Mutating a nanobody against a Sphingomonadaceae ferredoxin domain

The surface this nanobody covers is made of two helical stretches and the loops beside them, with hydrophobic side chains lying among lysines and glutamates. It belongs to a (2Fe-2S) ferredoxin domain-containing protein from Sphingomonadaceae. The complexes here are all models, and the binding outcomes are predicted from them rather than measured.

Target sequence: MAPQLKRVPSAWTGAVLVCGKCSKKLDGGFGKKGRAPLARMLRKIMGLKKGRKATLGVVETRCLGLCPRDAVAMIDGRAPGTWLVVPRGADVVELAARLEQERSGGAGPVDAS

Starting nanobody (VHH, 117 residues): QVQLQESGGGLVQPGGSLRLSCAASGFTFSDSSMRWYRQAPGEEREFVAFISPSGKYTNYADSVKGRFTISRDNGKNTLYLQMNSLKPEDTAVYFCVANIGGWTQSWGQGTQVTVSS

The two are predicted to dock like this:
Amino acid sequence: MAPQLKRVPSAWTGAVLVCGKCSKKLDGGFGKKGRAPLARMLRKIMGLKKGRKATLGVVETRCLGLCPRDAVAMIDGRAPGTWLVVPRGADVVELAARLEQERSGGAGPVDAS
Amino acid sequence: QVQLQESGGGLVQPGGSLRLSCAASGFTFSDSSMRWYRQAPGEEREFVAFISPSGKYTNYADSVKGRFTISRDNGKNTLYLQMNSLKPEDTAVYFCVANIGGWTQSWGQGTQVTVSS
Repeated sequence: MAPQLKRVPSAWTGAVLVCGKCSKKLDGGFGKKGRAPLARMLRKIMGLKKGRKATLGVVETRCLGLCPRDAVAMIDGRAPGTWLVVPRGADVVELAARLEQERSGGAGPVDAS
Repeated sequence: QVQLQESGGGLVQPGGSLRLSCAASGFTFSDSSMRWYRQAPGEEREFVAFISPSGKYTNYADSVKGRFTISRDNGKNTLYLQMNSLKPEDTAVYFCVANIGGWTQSWGQGTQVTVSS
């Protein structure tokens, strides 16, 4: 007999997994002064609320098994087959903008031109 | 219901300026990142500019850096694009785009910008 699964709603439309071990090894590495962890910078730039009310889940994980030098491994949950290696000091604004990109030109009307 | 209404487009000579506005309603504007895209006839849509929910963080396509400035007024639920030093290559329909729910995007109907001598 399979257990009954309780369902709890959230505002998450997706998830981004950021290696916590990589982040700890870097002891920051991002932002203007190089002191911010990647996950913190992503949440700040994207204006994400805490917990289930966020529009996107940015989750720090245990070790992902990829231990890049001077970088942070992360996974965009929409494309889990290809992981990202984000070097110290990378442009997190550009990264955040890319992570929010859902589809090129998908929903917008074309008849306005 | 989410609504995005662009305005401020028009005909302008090369070297001129325009300021586009996008009035937003039907969602919490201050929680959403915003973008401008453009589409020239026969071309695919092209990213122009990004602004974070707070307005603190911005990003631009290389083709517009130094000429265009994205901004927002969260008190008025309005997104802006200041376009200076306009070139014929900037001729396109410009779309206001909101990230609602993180990865879900809503698009405006667009406003025409034509740069011609």

Numbering runs sequentially along each chain and follows no antibody scheme. Each trial makes one mutation in the template, meaning the best design so far, and is judged against it.

1. N59Y changes a CDR2 asparagine that only grazes the target's Val93 and Glu94. The short version for N59Y: better predicted binding. The tyrosine lies against Glu94 and hydrogen bonds to it, while the binder's Gly101 loses a backbone hydrogen bond to target Thr13. The longer side chain probably closes a gap, offering both a flat face and a hydroxyl to the glutamate. N59Y goes into the template.

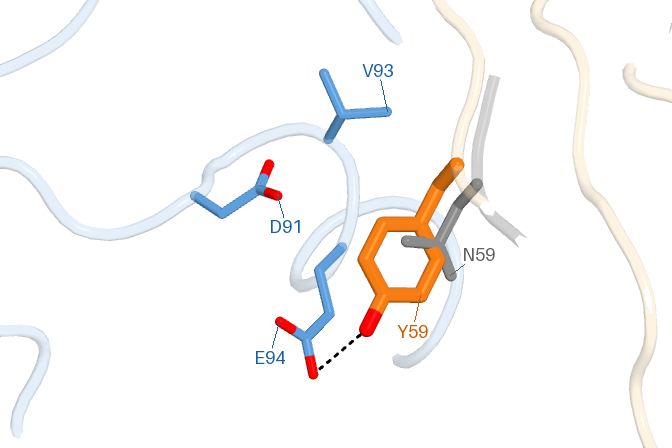
N59Y near target Asp91, Val93 and Glu94, with the old side chain in gray, the new one in orange and the target's residues in blue. Throughout, dashed lines are the polar contacts of just the one model drawn; the text goes by what most predictions agree on, which may be fewer bonds.

2. Y59Q replaces that tyrosine, with its packing and hydrogen bond to target Glu94, by glutamine. Under Y59Q, predicted binding to the target is much worse. The model finds no reliable placement for the binder, so there are no new contacts to read. Glutamine can donate a hydrogen bond too, which suggests that the ring's shape or reach matters. Tyr59 stays.

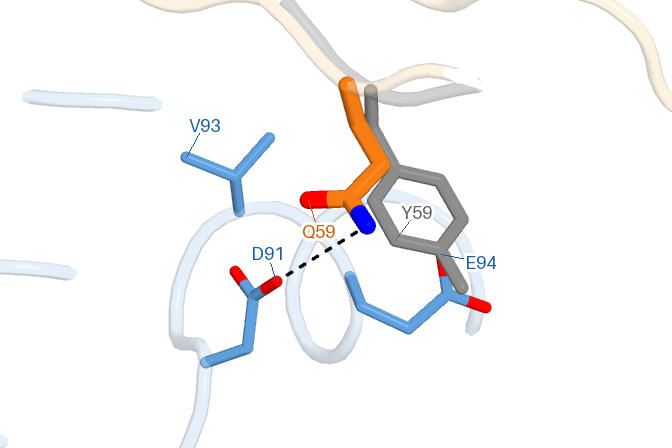
Y59Q with target Asp91, Val93 and Glu94.

3. G102R puts arginine in CDR3, where the glycine makes only slight contact with target Thr13 and Thr55. Against the target, G102R makes for a worse binder in the prediction. The arginine rests against Thr13, and the binder's Trp103 picks up target Gly14. Those added contacts don't explain the decline, though the loop may need glycine's backbone freedom. The template keeps Gly102.

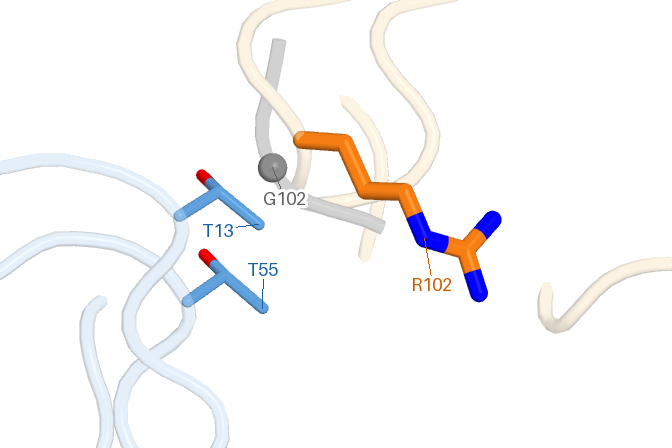
G102R with target Thr13 and Thr55.

4. Y59P exchanges the tyrosine that covers and hydrogen bonds to target Glu94 for proline. Swapped into the template, Y59P severely impairs modelled binding. The complex cannot be placed with any confidence. Proline has neither the aromatic face nor the hydroxyl, and it may also distort the backbone here. Tyrosine remains the best residue tried at this position and is kept.

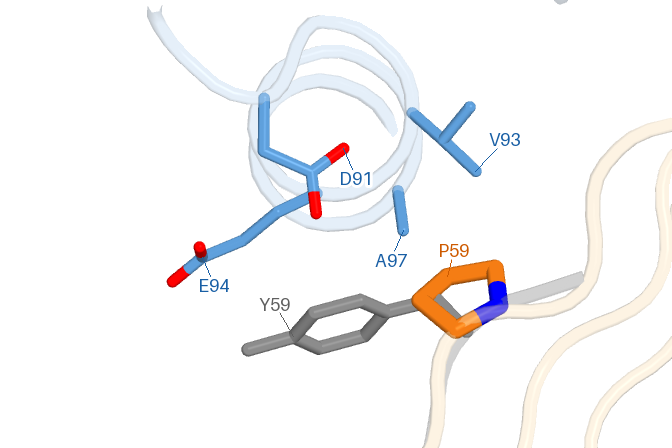
Y59P, with the variant laid onto the earlier design's pose, beside target Asp91, Val93, Glu94 and Ala97.

5. S106M alters a serine at the end of CDR3 that has no consistent contact with the target. In silico, the variant's affinity is about on par with the template's. Methionine finds no lasting partner either, so its extra hydrophobic surface presumably goes unused. The mutation is not carried forward.

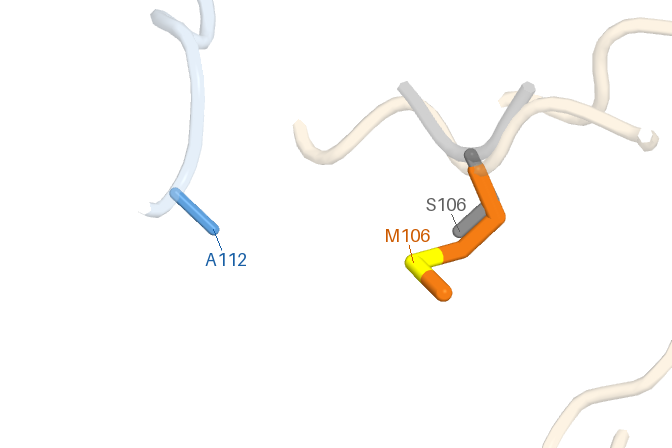
S106M with target Ala112.

6. S33R lengthens a CDR1 residue whose serine hydrogen bonds to target Glu100. When it comes to S33R, predicted binding gets much better. The arginine forms a salt bridge with Glu100 and lies against both it and target Met46. The binder's Arg35 gives up its own salt bridge to Glu100 and its hydrogen bond to the backbone of target Ala97, and instead rests on Glu100 and bonds to that residue's backbone. Binder Phe47 gains contact with target Gln101, while binder Tyr37 loses its hydrogen bond there. Arginine probably suits this spot because its carbon chain can cover methionine while its charged tip pairs with glutamate. S33R joins N59Y in the template.

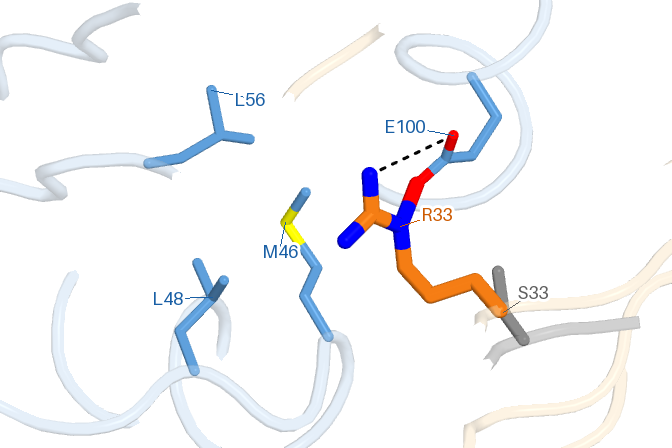
S33R with target Met46, Leu48, Leu56 and Glu100.

7. Y57D puts aspartate in place of a CDR2 tyrosine that sits against target Lys44, Ile45 and Val93. The short version for Y57D: far worse binding is expected. No dependable binding pose emerges. An acid next to a lysine can look attractive, but the ring is probably needed to cover the isoleucine and valine, which a short, charged side chain does poorly. Tyr57 is retained.

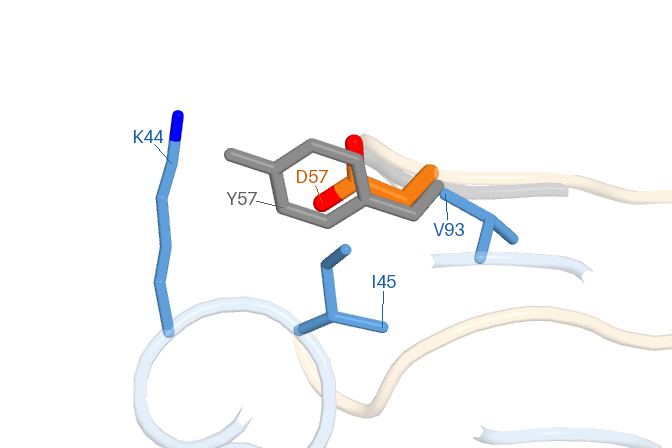
Y57D with target Lys44, Ile45 and Val93.

8. R33V swaps the arginine that touches target Met46 and salt bridges to Glu100 for a small hydrophobic residue. With R33V, computed binding is worse. Valine keeps Met46 but no longer reaches Glu100. The binder's Arg35 moves its hydrogen bonding from the backbone of Glu100 to those of target Ala96 and Ala97. In CDR3, Gly102 loses a backbone hydrogen bond to target Thr55, and Trp103 loses target Met46. Taken with the serine result, this suggests that position 33 does best when it serves both target residues at once. Arg33 stays.

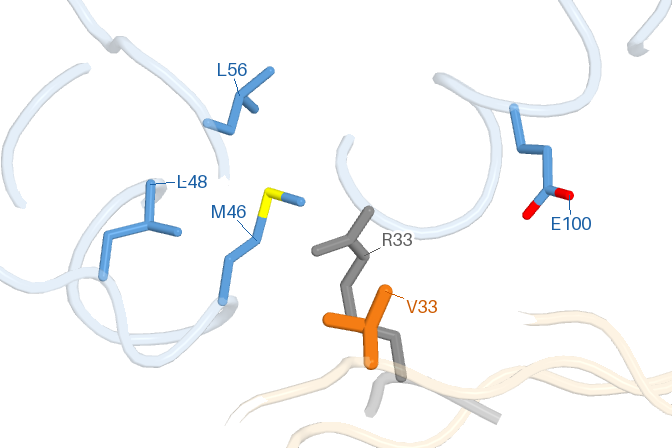
R33V with target Met46, Leu48, Leu56 and Glu100.

9. G101E adds an acidic side chain to a CDR3 glycine that just brushes target Thr13 and Thr55. G101E makes for a worse predicted binder. The glutamate brushes the same two threonines, so the contacts offer no explanation. An unpaired charge or a stiffer loop could be responsible. The template keeps Gly101.

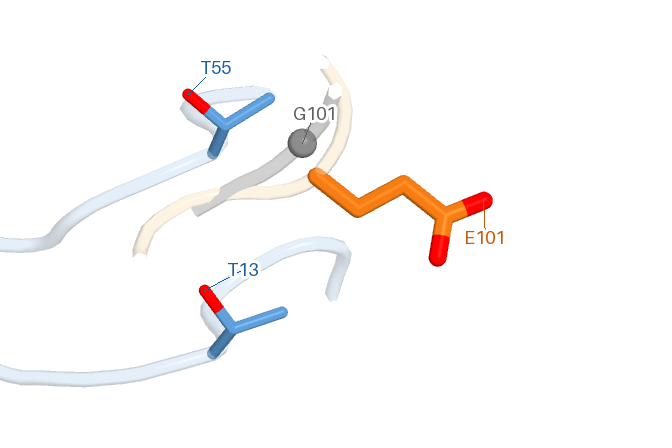
G101E with target Thr13 and Thr55.

10. R35N shortens the CDR1 arginine that rests on target Glu100 and hydrogen bonds to its backbone. Placed in the template, R35N boosts modelled binding. The asparagine makes a hydrogen bond to Glu100. Since Arg33 now supplies the salt bridge, a second bulky cation close by may bring more crowding and repulsion than benefit, and a smaller neutral residue would relieve both. The template now carries S33R, R35N and N59Y.

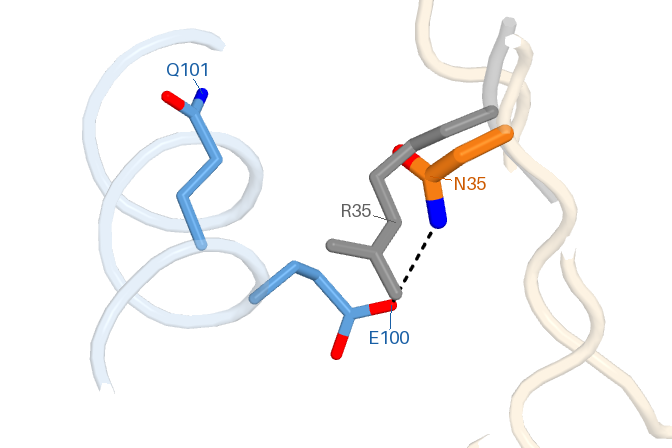
R35N with target Glu100 and Gln101.

11. N99D turns a CDR3 asparagine that hydrogen bonds to target Glu100 into an acid of nearly the same shape. In silico, affinity declines sharply relative to the template. The aspartate presses its negative charge against Glu100, although it also forms a salt bridge with the target's Arg103. That arginine now sits near the like-charged Arg33 of the binder, and binder Trp103 loses target Met46 and Glu100. Repulsion and the disturbed packing probably outweigh the new salt bridge and some new backbone hydrogen bonds. Asn99 is kept.

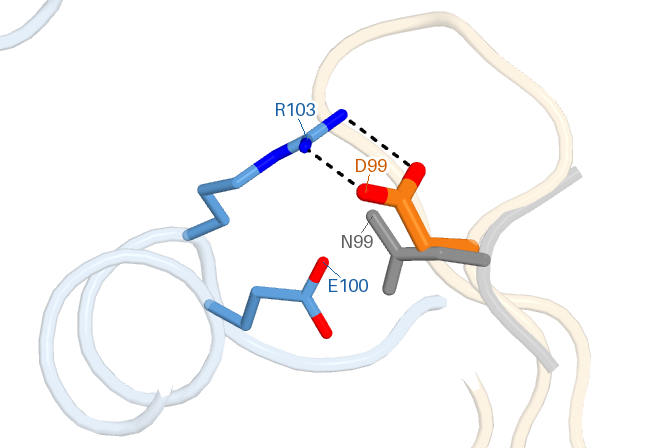
N99D with target Glu100 and Arg103.

12. S52W puts tryptophan at a CDR2 serine that is only in glancing contact with target Ile45. When it comes to S52W, binding is expected to get much worse. The tryptophan touches target Ile45, Met46, Val93, Ala96 and Ala97 and hydrogen bonds to Glu100, but the binder shifts on the target. Binder Phe50 comes off Ile45 and Val93, and binder Pro53 comes off target Gly47. The large ring seems to win its contacts by displacing neighbors that already fit. Ser52 stays.

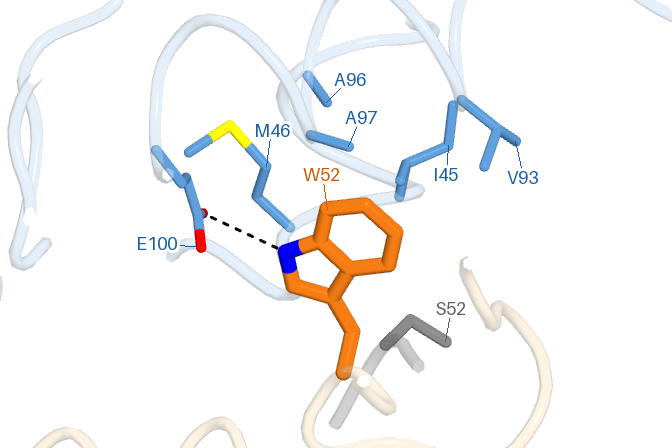
S52W with target Ile45, Met46, Val93, Ala96, Ala97 and Glu100.

13. W103E replaces the CDR3 tryptophan that nestles among target Met46, Leu56, Arg78, Leu99 and Glu100. The short version for W103E: predicted binding is much weaker. The glutamate merely skims target Thr13 and makes no salt bridge with Arg78. Binder Gly102 also loses its backbone hydrogen bond to target Thr55. The site is largely hydrophobic and has an acid of its own, so the tryptophan probably acts as an anchor that glutamate cannot replace. Trp103 is retained.

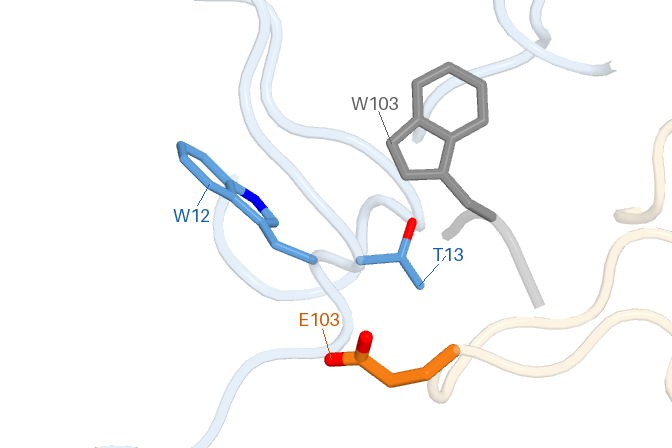
W103E, with the old binder laid onto the new pose, beside target Trp12 and Thr13.

14. F50M trades a CDR2 phenylalanine, seated against target Ile45, Val93, Ala97 and Glu100, for methionine. Under F50M, modelled binding is far worse. Methionine makes only marginal contact with the first three, and a new hydrogen bond from binder Gln105 to Glu100 does not make up for it. Hydrophobicity alone seems insufficient here, as a broad, rigid ring fills the space better than a flexible chain. Phe50 stays.

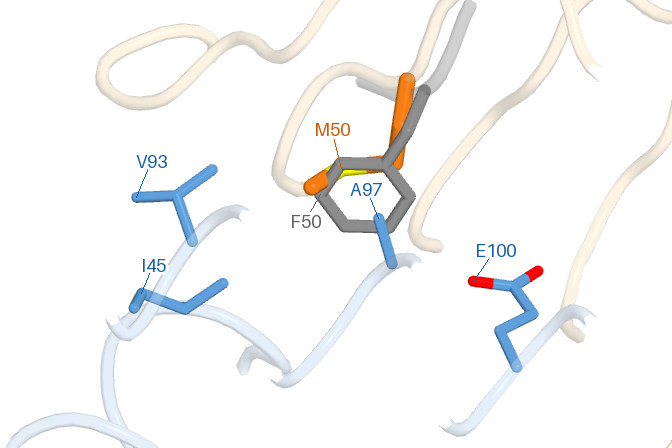
F50M with target Ile45, Val93, Ala97 and Glu100.

15. N35A trims the CDR1 asparagine that hydrogen bonds to target Glu100. N35A makes for an essentially unchanged binder in the prediction. Alanine has no persistent target contact, while binder Tyr37 comes to rest on target Gln101. The asparagine's hydrogen bond therefore looks dispensable, and the gain from R35N probably came mostly from removing arginine. With no clear improvement, the template keeps Asn35.

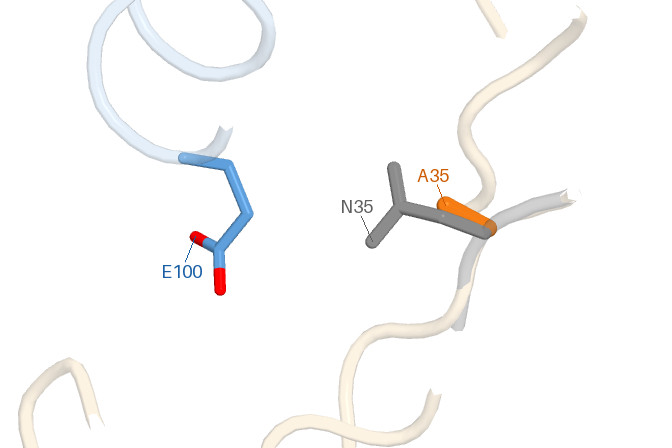
N35A with target Glu100.

16. K56Y removes a CDR2 lysine that sits close to the like-charged Lys44 of the target. In the template, K56Y does not appreciably alter predicted binding. The charge pairing is gone, and the tyrosine makes no stable contact in its place. Two flexible lysines can often avoid each other in solvent, so the repulsion may have cost little. Lys56 stays.

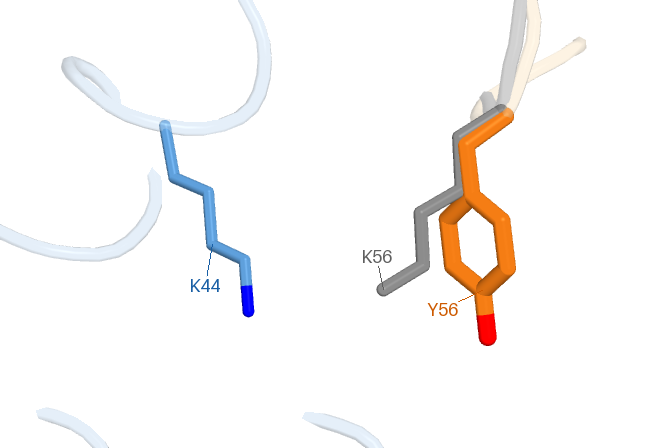
K56Y with target Lys44.

17. S106L puts leucine at the CDR3 serine that lacks a regular partner on the target. Computed affinity is roughly level with the template's. Leucine also stays out of steady contact, although binder Gly102 gains a backbone hydrogen bond to target Thr13. As with methionine, the side chain appears to lie outside the working interface. Ser106 is kept.

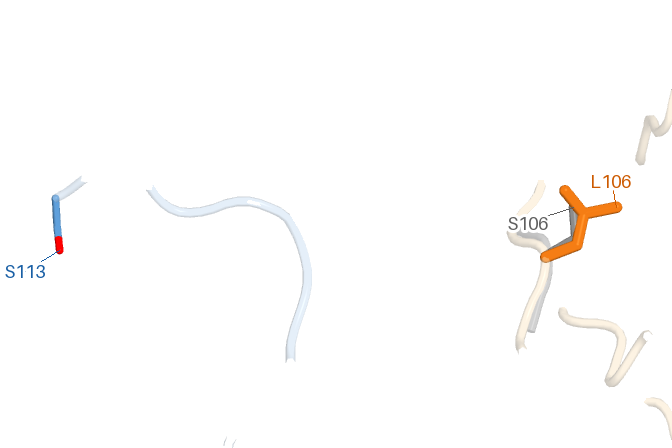
S106L with target Ser113.

The best design overall carries S33R, R35N and N59Y. It is predicted to bind far better than the starting nanobody, and its interface is modelled with confidence.

Final sequence: QVQLQESGGGLVQPGGSLRLSCAASGFTFSDSRMNWYRQAPGEEREFVAFISPSGKYTYYADSVKGRFTISRDNGKNTLYLQMNSLKPEDTAVYFCVANIGGWTQSWGQGTQVTVSS

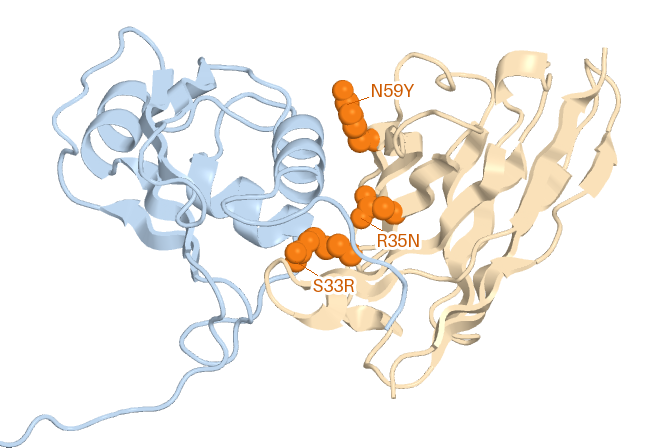
The whole final complex, with the target in pale blue, the binder in pale orange and the side chains that differ from the start as orange spheres.

For this target, the predictions favor aromatic side chains over its hydrophobic patches. Binder Phe50 and Tyr57 share target Ile45 and Val93, Tyr59 covers and hydrogen bonds to target Glu94, and Trp103 fills the site lined by target Met46, Leu56 and Leu99. Every replacement tried for these rings is heavily penalized.

The polar center is target Glu100. The models prefer arginine at binder position 33, where it pairs with that glutamate and also covers Met46, supported by a neutral hydrogen bond donor at 99 and a small, uncharged residue at 35. Binder Asp31 and Arg45 form salt bridges with target Lys49 and Asp111, but their contribution is untested.

The predictions argue against an acid facing Glu100, a second arginine at 35 alongside Arg33, a bulky ring at 52, and large charged residues in place of the CDR3 glycines at 101 and 102. Binder positions 56 and 106 appear tolerant, with little to gain from the substitutions tried.